Mutating a minibinder against TtuA

The starting design was an 82-residue minibinder, modelled with two helices lying against the HTH-type transcriptional regulator TtuA. Every structure and every change in binding described here was predicted by computation, and none was observed in an experiment.

The target: MELKRLRYFIAVAEELHFGRAAARLDMAQPPLSRQISQLEKEIGALLFDRSRSQIRLTQAGQLLLERTREVFANLDSIFSEVRRIGSGSEGRLRIAFVGSSTHGILPNLIKSYRSHYADVDLVLSAMNNAELKRALIQREIDIAIARPSIKDDEVKSEFLHQEPLILALPDNSPFNAQAVPKLADLSNETFILYPHNPRPSFADYVLKICDEAGLDAVRTVMAMDYQTAIGLVSVGVGVSLVPESVSTTQRAGVSYRKYSGPNPGTTLSVNYRLDNRSPQLRNFLDIARRYARASAIKRREP

The starting binder: SKTANDIAFFTVVYTDQENPLAEFIRQLIRAIKSKKKDIKRIKYLIQQIKLTIEAIPKVAAKLEELVAKYEAWLANGGKGDD

Structure prediction before any mutation:
Amino acid sequence: MELKRLRYFIAVAEELHFGRAAARLDMAQPPLSRQISQLEKEIGALLFDRSRSQIRLTQAGQLLLERTREVFANLDSIFSEVRRIGSGSEGRLRIAFVGSSTHGILPNLIKSYRSHYADVDLVLSAMNNAELKRALIQREIDIAIARPSIKDDEVKSEFLHQEPLILALPDNSPFNAQAVPKLADLSNETFILYPHNPRPSFADYVLKICDEAGLDAVRTVMAMDYQTAIGLVSVGVGVSLVPESVSTTQRAGVSYRKYSGPNPGTTLSVNYRLDNRSPQLRNFLDIARRYARASAIKRREP
Amino acid sequence: SKTANDIAFFTVVYTDQENPLAEFIRQLIRAIKSKKKDIKRIKYLIQQIKLTIEAIPKVAAKLEELVAKYEAWLANGGKGDD
């Protein structure tokens, strides 16, 4: 049974005239009539009553017409769904991000994507940088918002946002009396670094900044993430360097201060596999690139 | 309650310090047993263990403070600001 024969049947059933049906199908009448007769023989029932001048559907023909219209309507629905997924208007997009990125640009980027692509199932997960890399390579996620960028031969990394670092101090720190403390003056402070593992990490990035500031052999305490580091600051264990956007969330016992000294800042990037060609990803990258351009222009302004 | 959320947060901060402590101890043991001793690394690891140990009582004191605050809140019927 071929779907083509059912199309021929529907045309004849709707026209109730072999000549008009053949014209509608852009074919000669004799092959159309033969296809209908073969369909009737294959099914084992007459579908048309071929009385003298006018043809009519039999009861079997009427049933077949009703049911085949349902089949073709379902096929059209299936193809419409496939087309919507292929354009990126439906489907799924899995985004993972470092916890410190939940402030500032990332929430706005997600909101913008949802407003344009409301029918895409957007799956969000928080991960550390090592988990982000692993999840990308293992195809568990489509996009990683990472700090720092993921370096791998199979991964493309694109700039999203850059921001300065800021000091997190205990509220009772004498350095709060200064509007802009010098990083070099913190030589007797304990620096709380994160994440503890895996290394190298943001902890090593901060150590390099401290070294460039002249803070040789700095006392350190390790934490697993920036939230734990801020908790340790709040109880007076030490000081920490965090992305400036972290300062938008208050923690009792912590004061944030801009500082003078080396401040190369920190970068959020969008990271994805080179072999991922999905339209859902492309659509997200288009939006992310607009935000990245706006961020780059703002970064150059004083 | 806000106090209960803070207790949960500082419990994580407290237990977080166990991981770096255990790792530095393991690294120190390995460095001491090495045939070629790296004295600078051994001194560094000892310092890291000391600093981690010094942080633990400060977090514990914060947890004790929060537990006392929560107990006072419960004694007042568990109503109002916590």

The binder's first helix laid F9, F10 and V13 across a target helix, covering Q227, T228, G231, L232 and V235. At one end of this patch, the binder's D6 formed a salt bridge with the target's R251. At the other, the binder's D16 and N19 met the target's M224, while P20 reached the target's H196 and F24 its M222.

On the second helix, Q48 hydrogen-bonded to the target's T220, and L51 and E54 met its R219. The binder's A55, K58 and K62 lay along the target's V235, G236 and V237. Each new design was made from the best one so far, which I'll call the parent, and was compared with it.

1. We began with F9→E and Q47→L. The binder's F9 had rested against the target's Q227, G231 and R251, while Q47, on the second helix, only grazed R219. So here's the deal with this design: it was predicted to bind far worse, and the parent stayed. The model could not place it reliably on the target. A glycine such as G231 leaves room for a ring to lie close against a helix, and a charged glutamate would probably fill that space poorly. Still, the mutations came together, so we can't assign the loss to either one.

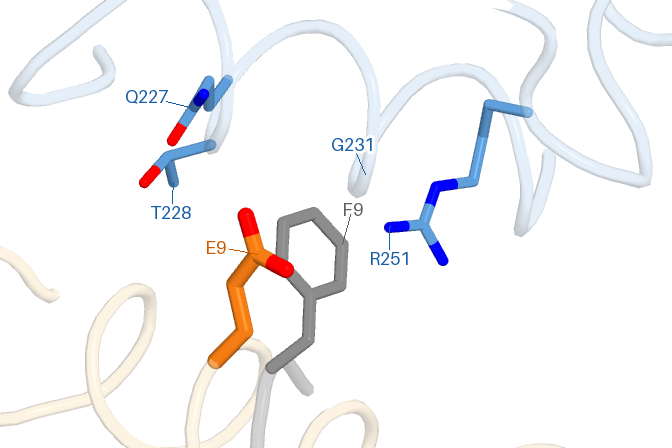
F9→E is laid onto the parent's pose near the target's Q227, T228, G231 and R251, with the old side chain gray, the new one orange and target residues blue. Throughout, dashed lines are the polar contacts of just the one model drawn; the text follows the consensus of the predictions, so the two can differ.

2. Next came A8→E, at a first-helix position that had no steady contact with the target. In this design, the predicted interaction was greatly weakened, and the mutation was dropped. No dependable binding pose emerged, and the contacts don't explain why. Perhaps the small alanine suited the binder's own fold, and a longer, charged side chain disturbed it.

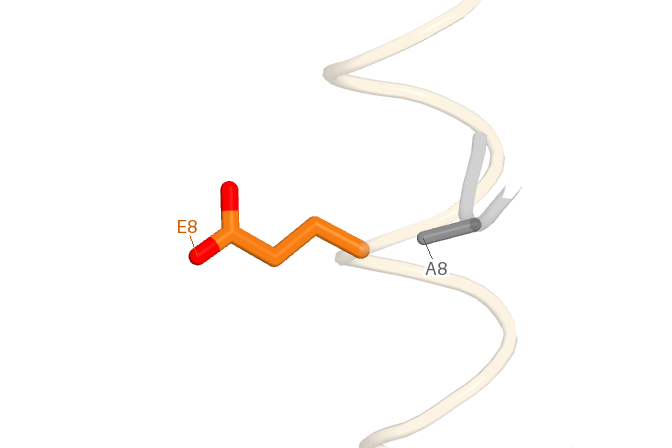
A8→E is laid onto the parent's pose, with no target residue close enough to draw.

3. T15→I changed another first-helix residue that made no lasting contact with the target. The computed effect on binding was about neutral, so we kept the parent. The isoleucine stayed clear of the target too. Trading a hydroxyl for more hydrocarbon probably mattered little because the target had nothing within reach of either.

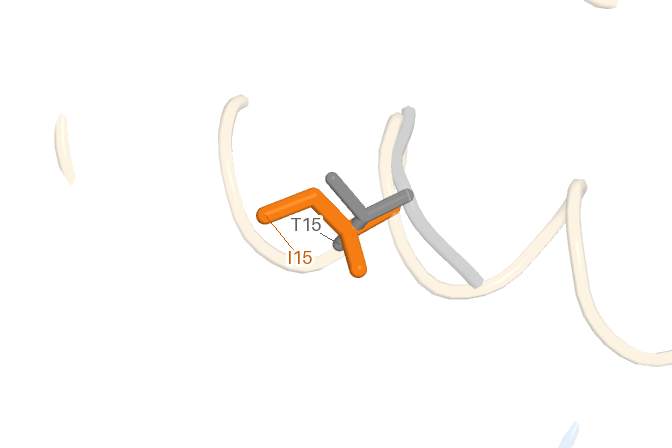
T15→I is shown close up, with no target residue near enough to appear.

4. This design paired D16→M with A55→G. The binder's D16 had sat against the target's M224 and T228, and A55 against its V237. In silico, affinity declined relative to the parent, and neither mutation was kept. The methionine still met M224 but no longer T228, and the glycine only brushed V237. Removing alanine's methyl group takes away a small hydrophobic contact and tends to loosen a helix. That, the change at position 16, or both could account for the decline.

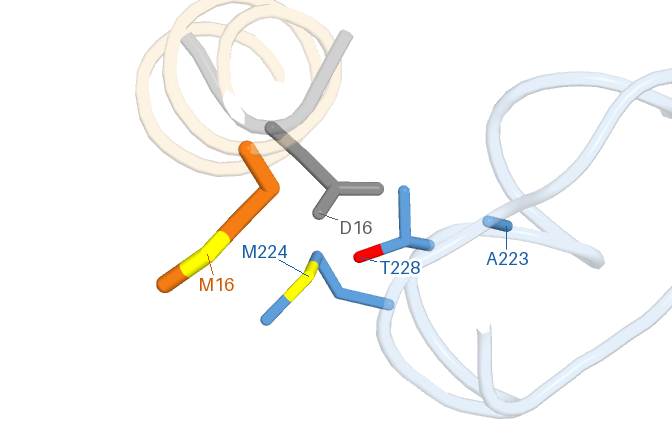
D16→M is shown with the target's A223, M224 and T228.

5. E23→W replaced a first-helix glutamate that had lightly touched the target's H196. Here's the deal with this one: the model predicted much worse binding, and the parent stood. The binder no longer had a well-defined position on the target. The loop holding the target's H196 and N197 is polar here, and a bulky indole may have fitted it less well than a flexible carboxylate.

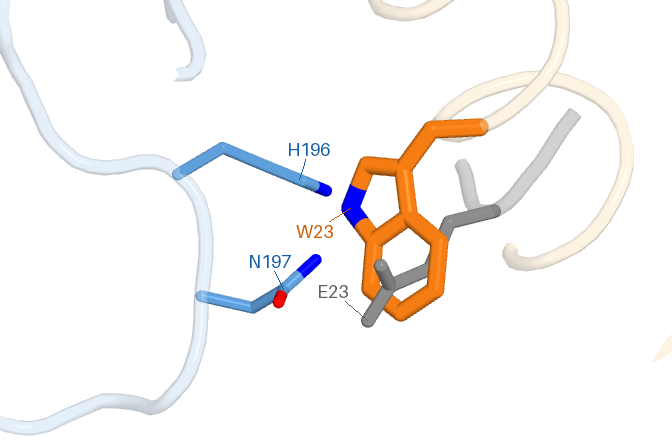
E23→W is laid onto the parent's pose beside the target's H196 and N197.

6. We then had R30→E on the first helix and P57→A on the second, where neither old residue had held a contact with the target. In this design, the predicted interaction was strengthened, and it became the parent, carrying both mutations forward. Neither new residue settled against the target, and the binder's F24 actually lost its contact with M222, so direct contacts don't explain the gain. Proline interrupts a helix's backbone hydrogen bonds, and alanine may have steadied the second helix. The charge reversal at position 30 could also have helped, and no design separated the two.

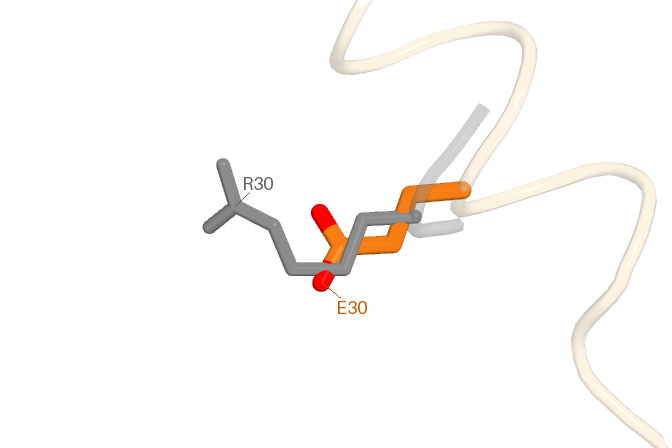
R30→E is shown close up, with no target residue in drawing range.

7. Next were V13→P and D16→S. The binder's V13 had nestled against the target's T228 and L232. In this parent, D16 hydrogen-bonded to the target's H196, T228 and the backbone of M224, and also touched A223. The predicted effect on binding was strongly negative, and both mutations were discarded. The model found no convincing pose. Proline could have distorted the main binding helix, and serine may have been too short for aspartate's hydrogen bonds, but their shares of the loss are unknown.

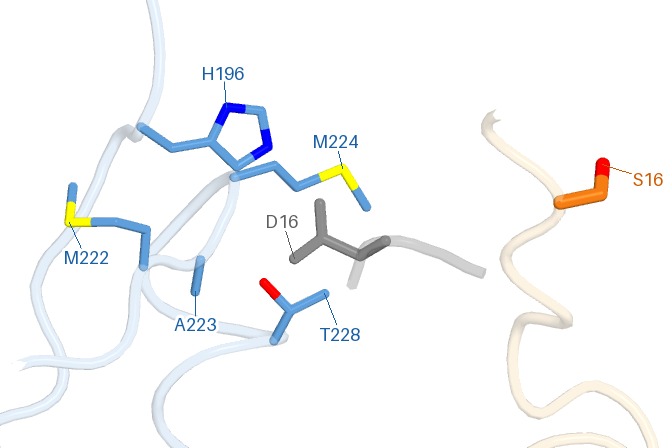
D16→S is laid onto the parent's pose among the target's H196, M222, A223, M224 and T228.

8. A8→E came up again, now in the parent carrying E30 and A57. The alanine still made no steady contact with the target. In silico, affinity fell far below the parent's, so A8 stayed. Once more the binder could not be placed with any certainty. The same result in two backgrounds suggests that glutamate was poorly tolerated here, though the contacts still offered no reason.

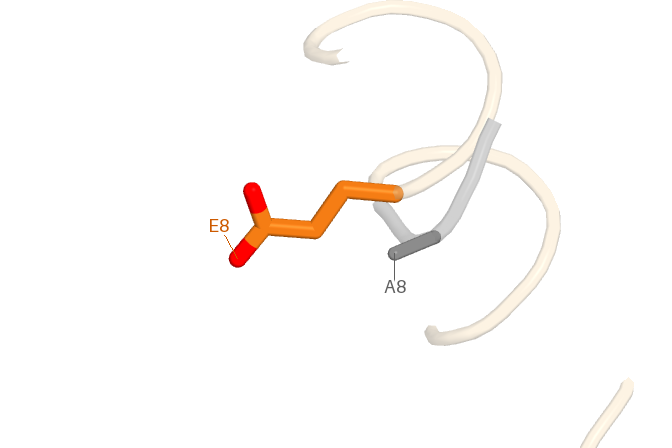
A8→E is shown close up, with no target residue near enough to draw.

9. This design combined F10→V with D16→S. The binder's F10 had covered the target's G231 and V235, and D16 had bonded to H196, T228 and the M224 backbone. The deal here was that predicted binding got worse, and we stayed with the parent. The valine fell out of steady contact, and the serine touched M224 without those hydrogen bonds.

The rest of the helix shifted its contacts too. The binder's D6 lost its salt bridge to R251, F9 lost Q227, and V13 traded T228 for G231, while N19 picked up M224 and P20 picked up M222. Shortening two interface side chains probably let the helix settle differently, though neither mutation was tested alone.

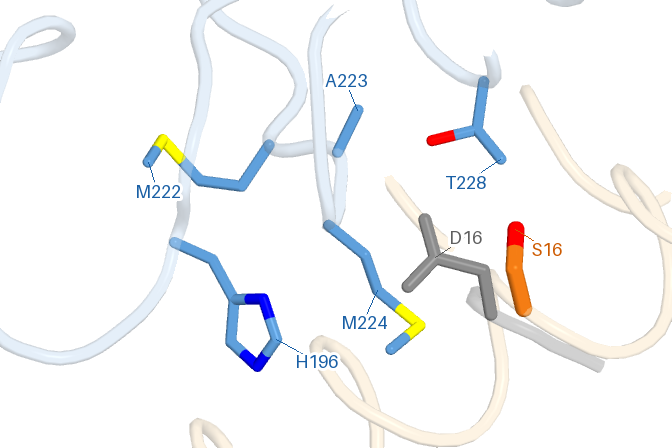
D16→S is shown with the target's H196, M222, A223, M224 and T228.

10. On the second helix, we had K58→T and V59→E. The binder's K58 had lain along the target's G236 and V237, and V59 had just skimmed L232 and V235. In this design, the modelled interaction was severely weakened, and the parent was retained. There was no trustworthy pose to inspect. Threonine lacks lysine's long hydrocarbon stem, and glutamate would bring a charge next to a hydrophobic patch, so either could have been costly.

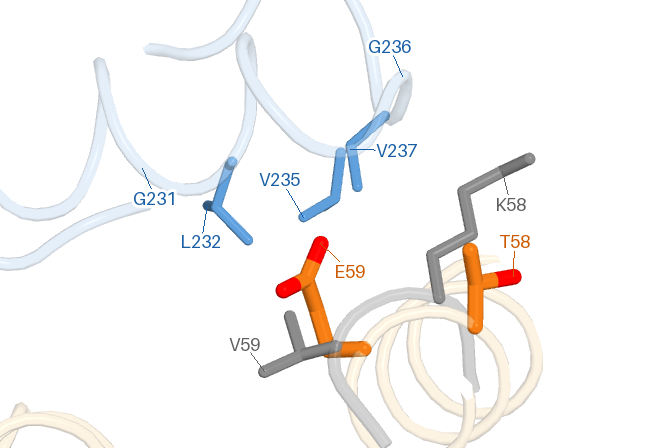
K58→T and V59→E are laid onto the parent's pose near the target's G231, L232, V235, G236 and V237.

11. Q27→E altered a first-helix glutamine with no regular partner on the target. Its predicted effect on binding was roughly neutral, and it was not carried forward. The glutamate found no partner either, which may be why the added charge mattered little. Nearby, the binder's E23 gained a hydrogen bond to the target's N197, and F24 met H196 and M222. Extra contacts in a model evidently need not mean better predicted binding.

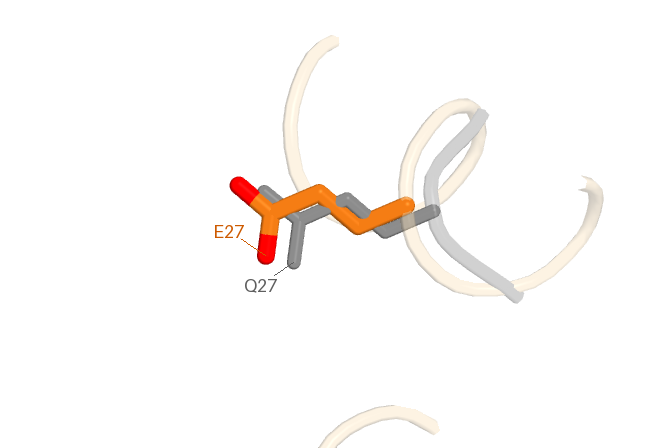
Q27→E is shown close up, with no target residue close enough to appear.

12. P20→I replaced a first-helix proline that had rested on the target's H196. In silico, affinity improved over the parent, and this design took its place. The isoleucine kept H196 and also reached the target's M222 and A223. The binder's F24 came against H196 and M222 as well, although D16 lost its hydrogen bond to T228. The branched hydrocarbon likely filled this partly hydrophobic corner better, and removing a proline may also have made the helix more regular.

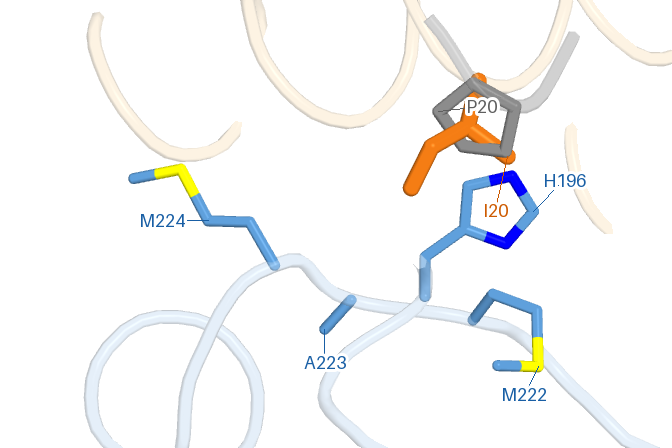
P20→I is shown with the target's H196, M222, A223 and M224.

13. L51→F changed the second-helix leucine that leaned on the target's R219. So here's the deal with the phenylalanine: it was predicted to bind about the same, and the parent kept its leucine. The ring met R219 and found no further partner. Arginine offers a long, flexible surface, which can probably accommodate either shape.

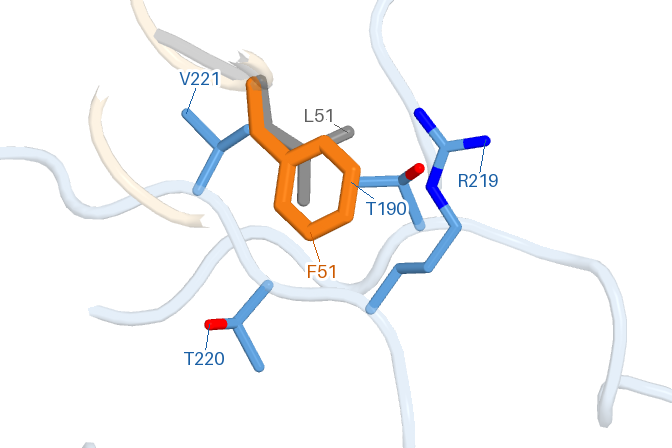
L51→F is shown beside the target's T190, R219, T220 and V221.

14. L51→V put a smaller side chain in place of that same leucine against R219. In this design, the predicted interaction was essentially preserved, and the parent was unchanged. The valine touched the target's R219 and V221, while the binder's F24 lost M222. With leucine, phenylalanine and valine faring alike, the position appeared to accept hydrophobic side chains of quite different sizes.

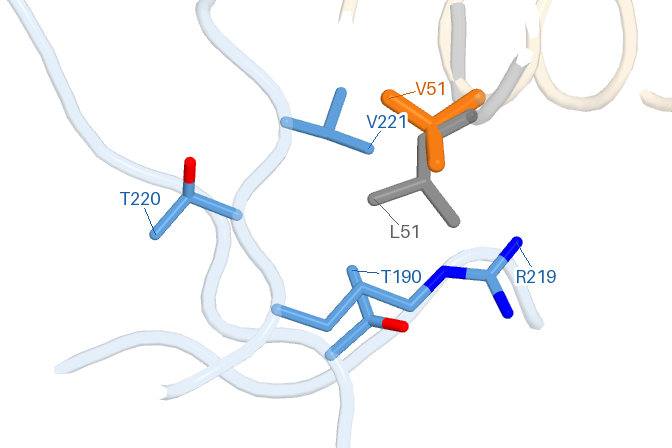
L51→V is shown beside the target's T190, R219, T220 and V221.

15. D16→N swapped the carboxylate for an amide. In this parent, the aspartate lay against the target's M224 and hydrogen-bonded to its backbone. The computed effect on binding was close to neutral, so D16 stayed. The asparagine kept the contact with M224 but lost the hydrogen bond, and the binder's I20 now touched M224 too. This suggests that neither the charge nor that bond was essential, at least with a side chain of similar shape and I20 nearby.

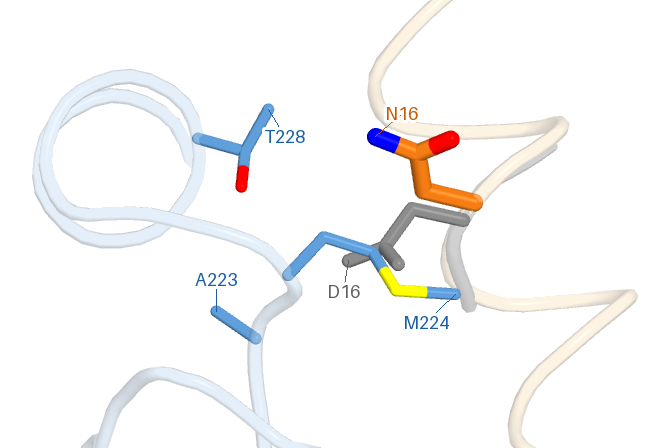
D16→N is shown with the target's A223, M224 and T228.

The best design overall was number 12, carrying P20→I, R30→E and P57→A. It was predicted to bind far better than the start, and its interface was modelled with confidence.

Its sequence: SKTANDIAFFTVVYTDQENILAEFIRQLIEAIKSKKKDIKRIKYLIQQIKLTIEAIAKVAAKLEELVAKYEAWLANGGKGDD

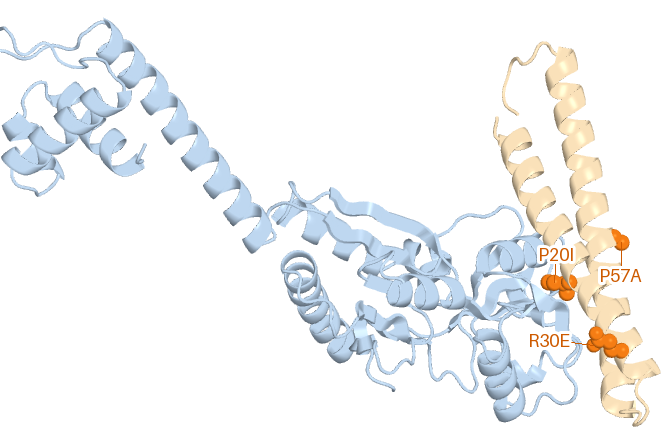
The whole final complex is shown with the target pale blue, the binder pale orange and the side chains that differ from the start as orange spheres.

So what did this target want? The predictions favored a hydrophobic face on the binder's first helix, with aromatic F9 and F10 and compact V13 over the target's Q227, T228, G231, L232 and V235. Further along, they favored isoleucine over proline at position 20, joining F24 against the target's H196 and M222. Polar residues bordered these patches in the best design: the binder's D6 paired with R251, D16 and Q17 bonded to the backbones of M224 and M222, and E23 bonded to H196 and N197. Asparagine served about as well at position 16.

On the second helix, the favored design had Q48 bonding to the target's T220 and a hydrophobic residue at 51, with some freedom of size, against R219. The binder's A55, K58 and K62 covered the target's V235 to V237. Away from the interface, E30 and A57 were favored as a pair.

The predictions argued most directly against glutamate at binder position 8 and tryptophan at 23. From paired mutations, and so less certainly, they also disfavored charge at 9 or 59, proline at 13, and smaller side chains at 10, 16, 55 or 58.